Client: One lysine on my target, a heme-binding protein from Pseudomonas, is contacted by both chains of my antibody Fv.

The target is: MNELLRQQPTITLRLAMQALQAALEKAEEEQVRISLVVVDPSGLPIHSAHMDRAPRPSQDIALNKALTAVGFGIATQGWQARLEKCSEGVRQGLPLQRNMALFGGGAPFLHEGQVIGAIGVSGASEAVDGHCAEAAVERVSTLLGH

The starting Fv is: VH: QVQLQESGPGLVKPSETLSLTCTVSGFQLGYPGNHWVRQAPGKGLEWLGVILFFNETAYNTPFTSRLTISVDTSKNQFSLKLSSVTAADTAVYYCARDYWSVMAHWGQGTLVTVSS VL: EIVLTQSPDFQSVTPKEKVTITCRASQSVGDYLHWYQQKPDQSPKLLIKHASTLVSGIPSRFSGSGSGTDFTLTINSLEAEDAATYYCQQVGGSSETFGQGTKLEIK

Here is the predicted structure of the unmutated complex.
Amino acid sequence: MNELLRQQPTITLRLAMQALQAALEKAEEEQVRISLVVVDPSGLPIHSAHMDRAPRPSQDIALNKALTAVGFGIATQGWQARLEKCSEGVRQGLPLQRNMALFGGGAPFLHEGQVIGAIGVSGASEAVDGHCAEAAVERVSTLLGH
Amino acid sequence: QVQLQESGPGLVKPSETLSLTCTVSGFQLGYPGNHWVRQAPGKGLEWLGVILFFNETAYNTPFTSRLTISVDTSKNQFSLKLSSVTAADTAVYYCARDYWSVMAHWGQGTLVTVSS
Amino acid sequence: EIVLTQSPDFQSVTPKEKVTITCRASQSVGDYLHWYQQKPDQSPKLLIKHASTLVSGIPSRFSGSGSGTDFTLTINSLEAEDAATYYCQQVGGSSETFGQGTKLEIK
Repeated sequence: MNELLRQQPTITLRLAMQALQAALEKAEEEQVRISLVVVDPSGLPIHSAHMDRAPRPSQDIALNKALTAVGFGIATQGWQARLEKCSEGVRQGLPLQRNMALFGGGAPFLHEGQVIGAIGVSGASEAVDGHCAEAAVERVSTLLGH
Repeated sequence: QVQLQESGPGLVKPSETLSLTCTVSGFQLGYPGNHWVRQAPGKGLEWLGVILFFNETAYNTPFTSRLTISVDTSKNQFSLKLSSVTAADTAVYYCARDYWSVMAHWGQGTLVTVSS
Repeated sequence: EIVLTQSPDFQSVTPKEKVTITCRASQSVGDYLHWYQQKPDQSPKLLIKHASTLVSGIPSRFSGSGSGTDFTLTINSLEAEDAATYYCQQVGGSSETFGQGTKLEIK
């Protein structure tokens, strides 16, 4: 038992590029323009893209979705039910915190029960952003042999 | 992987406080909610409440004045205190842990009888 | 409070038959509804999450459908081991509630 150290499996740039490509392909299928960011488990941006004519605010929102997803280990679309059980102060205040995006488009990458990174997608509707993020998650899962 | 076990006294006198602890083993992503649910003998399931991330709590309306749910992260435990009990509080008490608001993991339950 | 009303309360069923259990919510819960099986002296076991998603490891003879206020659990070709009490649960509001339960017995 090494209580002073832990190991943290971490998505590589090579895998992040594959994940981002899957999300871009989905965006083309849906005929939308998005921004995408892949972060490692510490929230360090590893790889990003900004499609031509994607809305400018999407750059920061995509990062915030990735940071929220990696930080909580949960897709950002799942926050609706959680917030309904929180106090008024939390429900109103948590979305105002720096780097929080509590709506769909962010998703963590998982390997053997651990968060190895996350993707954030922004620029279309909440649902379509989510579908693009799901495409990335599916690509990562497939490449890791799941 | 996640396992839950309820513990506490099986007999509580009327007007006293019912106190139970749920010990959790195993790790779960996503800041799971920790729930208490009860079932009176021969009756259905009744949700009591949940403690969430940042110690946010939600209690079922009839219990808001009597119920406290708390967590001890150092022991990987969460607890139920129900004050001013009556015979109507006799039930099997379950602890449960959610993922995305889905209670996938349940303890085996413990019977608490309220009697003089 | 969101009330869930199940139907029937009780049903005696022959093996291999199709069984349908309904759950009606007093107001819309979207798809935030789950189904559980409980056998005597056991804790509840999750069967269906989010109205229609079968939980991993649950036999495919179980299925769920519905959204909003009207939901259905179906057991297609009942097995003897399916004798149990079944509960629906809503989780979308500030409180959670369970239906009153439906007991299935084998003829």

Consultant: That is target Lys85. Numbering runs sequentially along each chain, not by an antibody scheme, and I call the Fv's residues heavy or light. Every structure and binding effect here is computed rather than measured. Each candidate is compared with the parent sequence, meaning the best design so far.

Client: Heavy Leu52 rests against target Arg82 and Lys85. If I order heavy Leu52Asp, should I expect better or worse binding?

Consultant: Far worse, by prediction. No reliable pose emerges, so there are no new contacts to describe. A carboxylate near two basic residues sounds attractive, but their long hydrocarbon stems probably need leucine's nonpolar surface. Leucine stays.

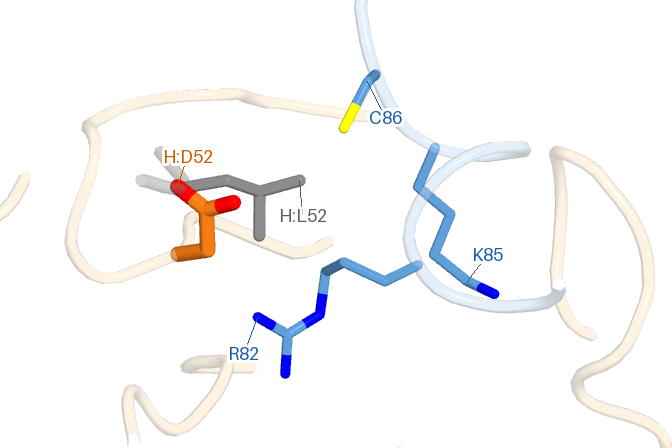
Heavy Leu52Asp with target Arg82, Lys85 and Cys86, showing the old side chain in gray, the new in orange and target residues in blue. Here and below, any dashes link polar atoms that lie close in one sampled model; the text follows the consensus of the predictions, so the two can differ.

Client: Heavy Asp98 forms a salt bridge with target Arg82. Does heavy Asp98Glu impair binding?

Consultant: No, predicted binding improves, and this becomes the parent sequence. The bridge persists while the pose shifts: heavy Phe27, Pro32 and Phe53 gain contact with target Gly113, Ile74 and Phe72 respectively, and heavy Trp100 leaves Ile74. The extra methylene may let the Fv settle better without breaking the charge pair.

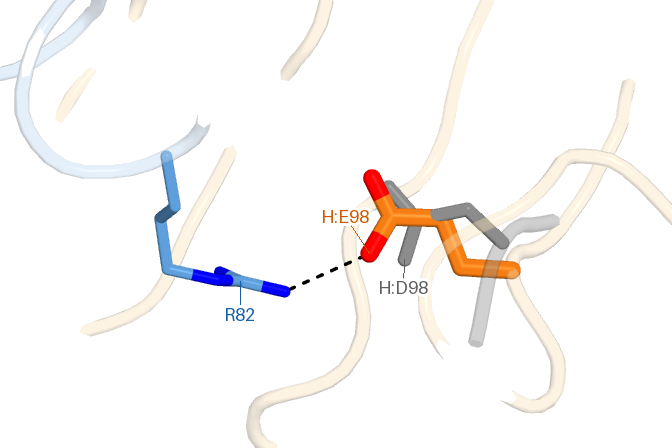
Heavy Asp98Glu with target Arg82, the old binder laid onto the new pose.

Client: Heavy Val50 only grazes target Lys85. How does heavy Val50Ile alter recognition?

Consultant: Predicted recognition is essentially unchanged, so valine stays. Isoleucine sits more fully against the lysine, but heavy Phe53 loses target Trp79, Arg82 and Val90. The gain and losses may cancel.

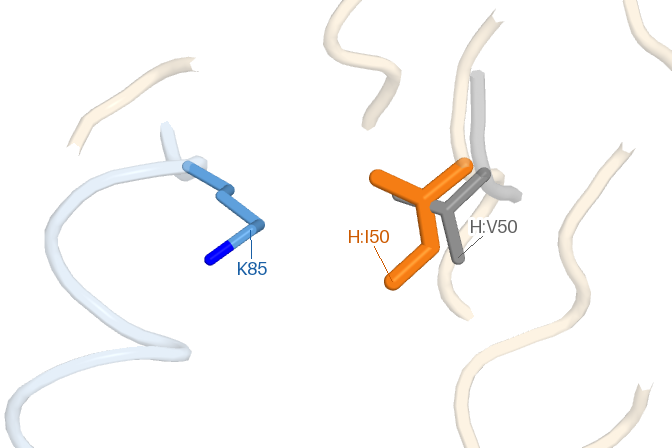
Heavy Val50Ile with target Lys85.

Client: Light Ser94 brushes target Glu84 and Lys85. Is binding diminished with light Ser94Asn?

Consultant: No, it is predicted to be about the same. Asparagine hydrogen-bonds to the backbone of target Glu84, while heavy Phe53 loses target Phe72. The new bond may do little more than replace one to water. Serine remains.

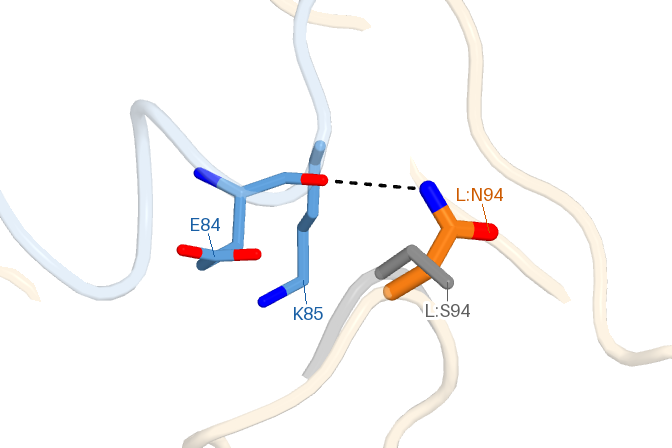
Light Ser94Asn with target Glu84 and Lys85.

Client: Heavy Ala58 lies against target Lys85. Is heavy Ala58Trp a poorer binder?

Consultant: Yes, a far poorer one in the prediction, with no dependable bound arrangement. An indole probably cannot fit where a methyl group sits, so alanine is kept.

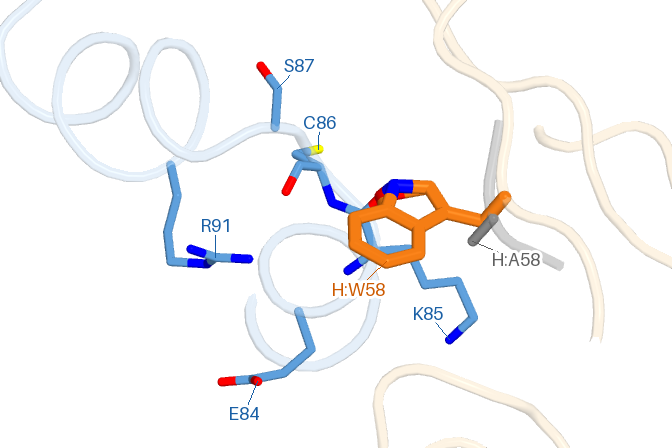
Heavy Ala58Trp with target Glu84, Lys85, Cys86, Ser87 and Arg91.

Client: Heavy Phe53 touches target Phe72, Trp79, Arg82, Cys86, Val90 and Leu94. I'm considering ordering heavy Phe53Leu. Does it bind better or worse?

Consultant: Neither; expected binding is about the same, and phenylalanine stays. Leucine retains only the contact with target Trp79. A smaller hydrophobic group may suffice, though the contacts don't explain why it costs so little.

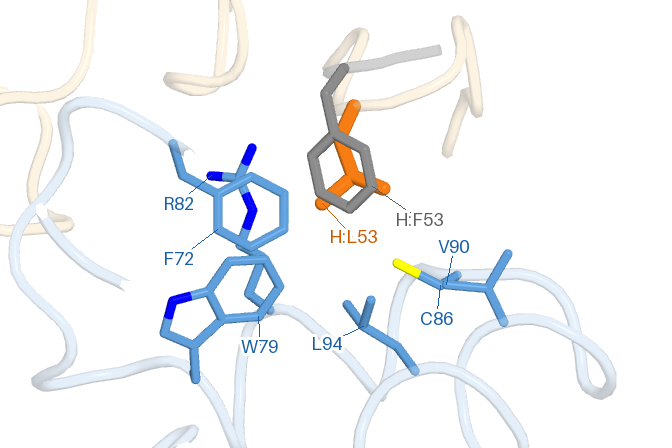
Heavy Phe53Leu with target Phe72, Trp79, Arg82, Cys86, Val90 and Leu94.

Client: Heavy Trp100 covers target Ala75, Ala107, Glu134 and Val137. Does heavy Trp100Asp impair binding?

Consultant: No, modelled binding is left intact. Aspartate keeps target Ala75 but gives up the other packing and brings a like charge near target Glu134. Both look unfavorable, so the contacts don't account for this result. The parent sequence keeps tryptophan.

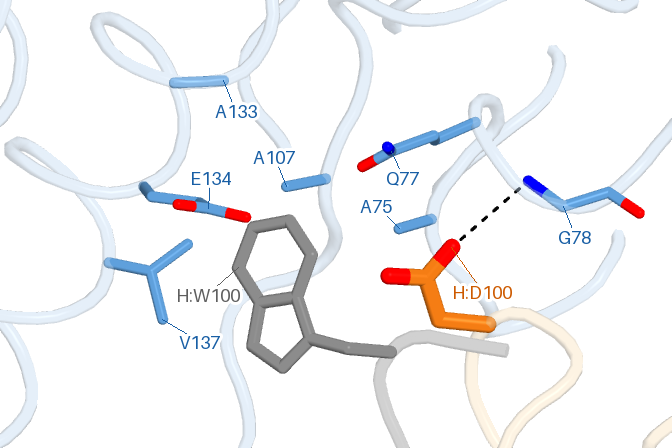
Heavy Trp100Asp with target residues including Ala75, Ala107, Glu134 and Val137.

Client: Light Gly92 hardly reaches target Ala81 and Glu84. How does light Gly92Leu alter recognition?

Consultant: Predicted recognition improves, and the replacement is carried forward. Leucine settles against target Gln80 and Ala81, probably covering helix surface that glycine, with no side chain, leaves open.

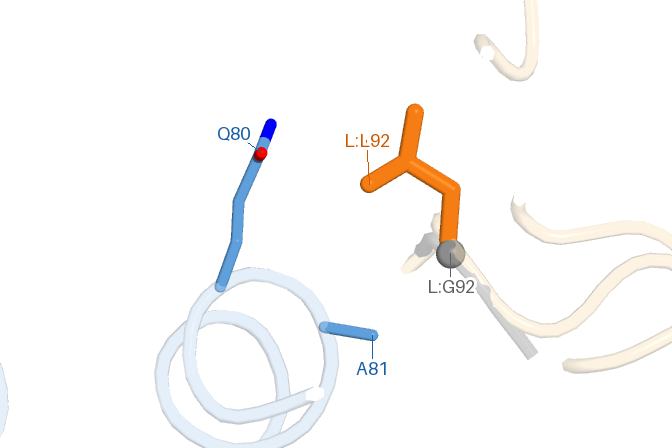
Light Gly92Leu with target Gln80 and Ala81.

Client: Heavy Gly26 shares a backbone-to-backbone hydrogen bond with target Gly113. Is binding diminished with heavy Gly26Lys?

Consultant: No, it is predicted to be enhanced, so lysine joins the parent sequence. The hydrogen bond disappears, and lysine only skims target Glu112 and Gly113. Attraction to that glutamate might help, but no salt bridge forms and the contacts offer no clear explanation.

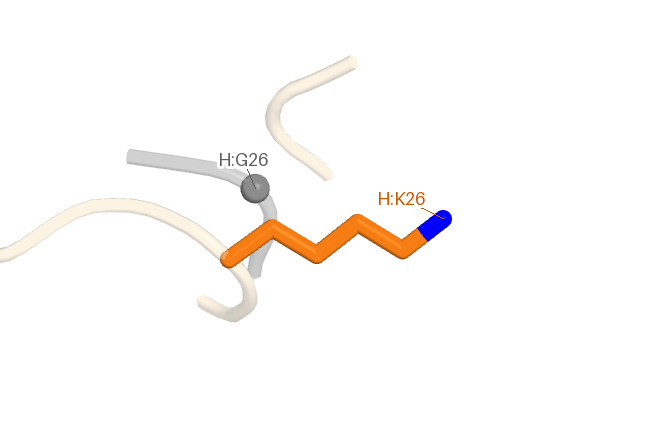
Heavy Gly26Lys, with no target residue close enough to be drawn.

Client: Next door, heavy Phe27 leans on target Gly113. Is heavy Phe27Tyr a poorer binder?

Consultant: No, it is computed to be about equivalent. Tyrosine meets the same glycine, while heavy Phe53 loses target Leu94. The shared ring probably does the work, with little added by the hydroxyl. Phenylalanine remains.

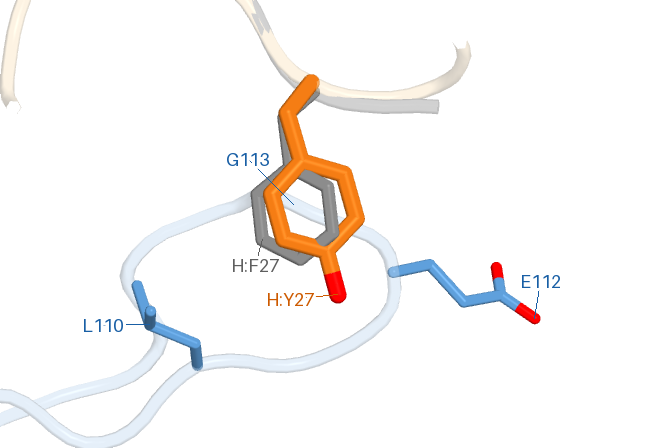
Heavy Phe27Tyr with target Leu110, Glu112 and Gly113.

Client: Light Lys49, in the framework, makes a salt bridge with target Glu134. Before I order light Lys49His, does it bind better or worse?

Consultant: Worse; predicted binding drops, and lysine stays. Histidine scarcely contacts target Gln77 and Glu134. Being shorter and mostly uncharged, it probably cannot replace the bridge. Heavy Lys26 gains a backbone hydrogen bond to target Gly113, apparently without making up the loss.

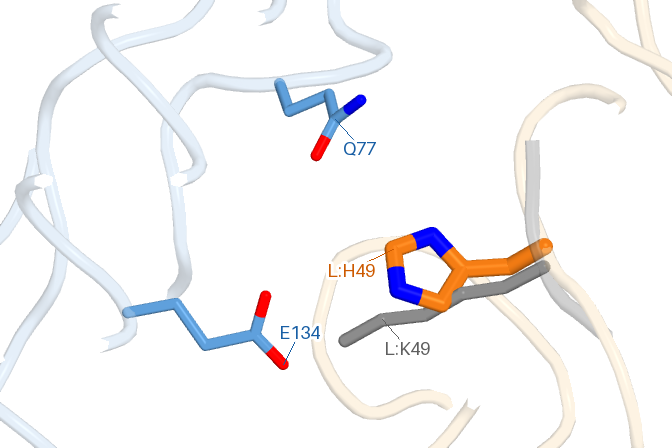
Light Lys49His with target Gln77 and Glu134.

Client: Heavy Leu52 still sits against target Arg82 and Lys85. Does heavy Leu52Tyr impair binding?

Consultant: Yes, predicted binding is impaired, so leucine is retained. Tyrosine touches both residues, but neighboring heavy Phe53 loses target Trp79, Arg82 and Cys86. Taken with the aspartate candidate, this suggests the position needs moderate size as well as nonpolar character.

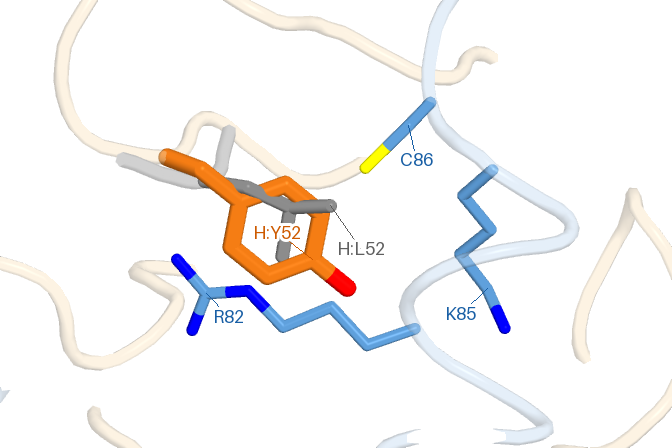
Heavy Leu52Tyr with target Arg82, Lys85 and Cys86.

Client: Returning to light Lys49 and its bridge to target Glu134, how does light Lys49Tyr alter recognition?

Consultant: Recognition worsens in the prediction, and lysine stays. Tyrosine hydrogen-bonds to the glutamate, but is neutral. As with histidine, the likely cost is the missing positive charge.

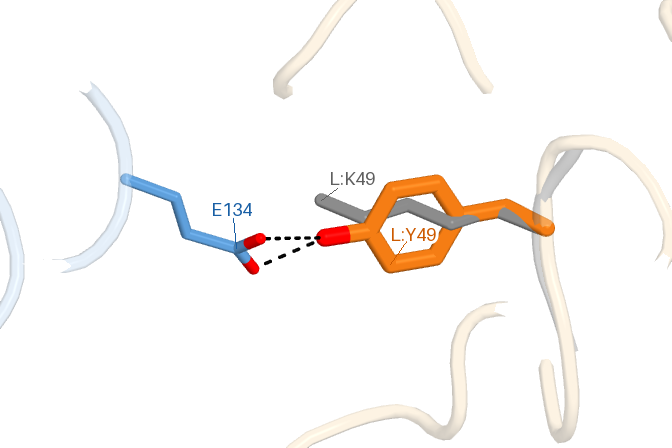
Light Lys49Tyr with target Glu134.

Client: Light His50 rests on target Gln77. Is binding diminished with light His50Phe?

Consultant: No, modelled binding is enhanced, and this candidate becomes the parent sequence. Phenylalanine spans target Gln77 and Gly78, and heavy Ser101 gains a hydrogen bond to target Arg82. Glycine leaves its backbone accessible, which may suit the larger, less polar ring.

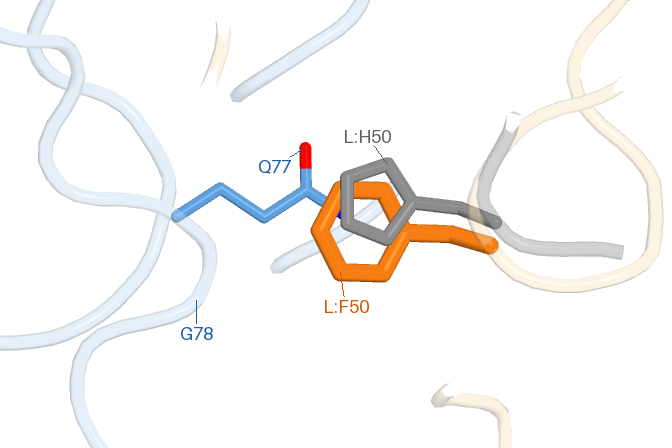
Light His50Phe with target Gln77 and Gly78.

Client: Light Thr53 hydrogen-bonds to target His131. Is light Thr53Leu a poorer binder?

Consultant: Yes, it is expected to be poorer, so threonine remains. Leucine touches the histidine but cannot hydrogen-bond through its side chain. Heavy Tyr99 gains target Leu110, while heavy Trp100 loses target Ala133. The polar bond probably matters more than the packing that replaces it.

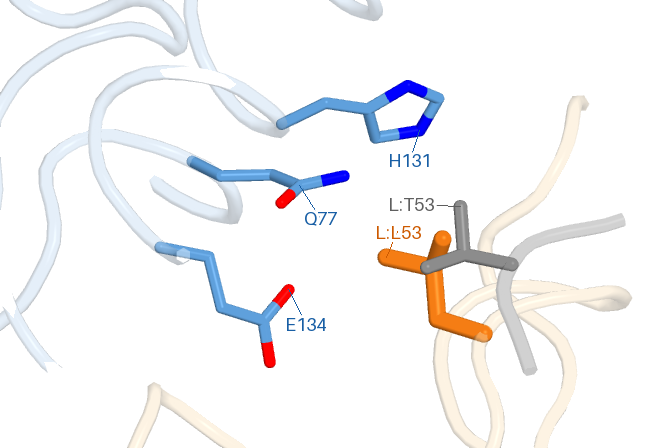
Light Thr53Leu with target Gln77, His131 and Glu134.

Client: Light Ser94 still makes only glancing contact with target Glu84 and Lys85. If I order light Ser94Tyr, is binding better or worse?

Consultant: Neither; it is predicted to be about the same, and serine stays. Tyrosine lies against target Lys85, but the backbone of light Gly93 loses its hydrogen bond to that lysine, plausibly an even trade.

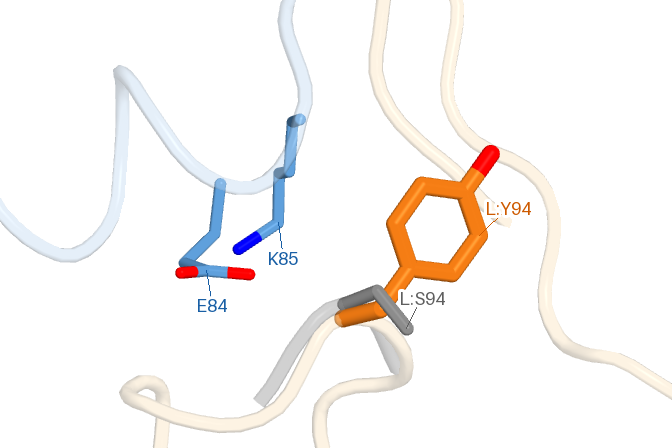
Light Ser94Tyr with target Glu84 and Lys85.

Client: Which design ranks best overall?

Consultant: The one carrying heavy Gly26Lys/Asp98Glu and light His50Phe/Gly92Leu. It is predicted to bind far better than the start, with a confidently modelled interface.

Its sequence is: VH: QVQLQESGPGLVKPSETLSLTCTVSKFQLGYPGNHWVRQAPGKGLEWLGVILFFNETAYNTPFTSRLTISVDTSKNQFSLKLSSVTAADTAVYYCAREYWSVMAHWGQGTLVTVSS VL: EIVLTQSPDFQSVTPKEKVTITCRASQSVGDYLHWYQQKPDQSPKLLIKFASTLVSGIPSRFSGSGSGTDFTLTINSLEAEDAATYYCQQVLGSSETFGQGTKLEIK

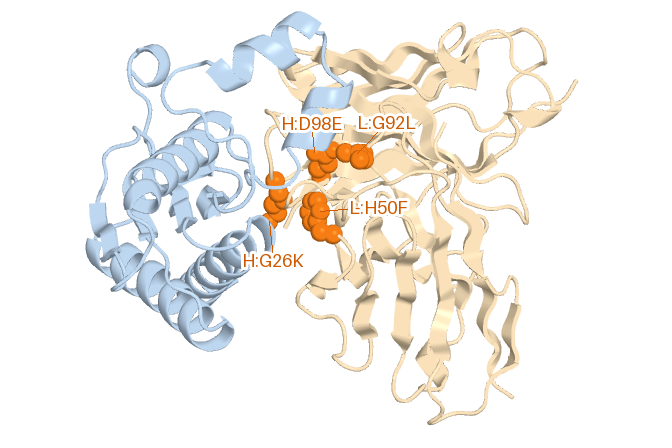
The whole final complex, with the target pale blue, the binder pale orange and side chains that differ from the start as orange spheres.

Client: What does this target want from a binder?

Consultant: The predictions favor charge partners with enough reach: glutamate at heavy 98 for target Arg82, and lysine at light 49 for target Glu134. Target Lys85 is held by a salt bridge from light Glu96 and by the backbones of light Val91 and Gly93, though no candidate replaces those residues.

They also favor well-sized nonpolar groups along the target's Gln77 to Lys85 stretch: phenylalanine at light 50, leucine at light 92 and heavy 52, and a small alanine at heavy 58. Light 53 does better with hydrogen-bonding threonine, and heavy 26 with lysine, for uncertain reasons. Heavy Phe53 and Trp100 make broad contacts, yet each tolerates the smaller replacement tried, so broad contact need not make a residue essential.

The predictions argue against aspartate or tyrosine at heavy 52, great bulk at heavy 58, and giving up the charge at light 49 or the hydrogen bond at light 53. New contacts at heavy 50 or light 94 come with losses elsewhere and bring no predicted gain, so judge each replacement across the whole interface.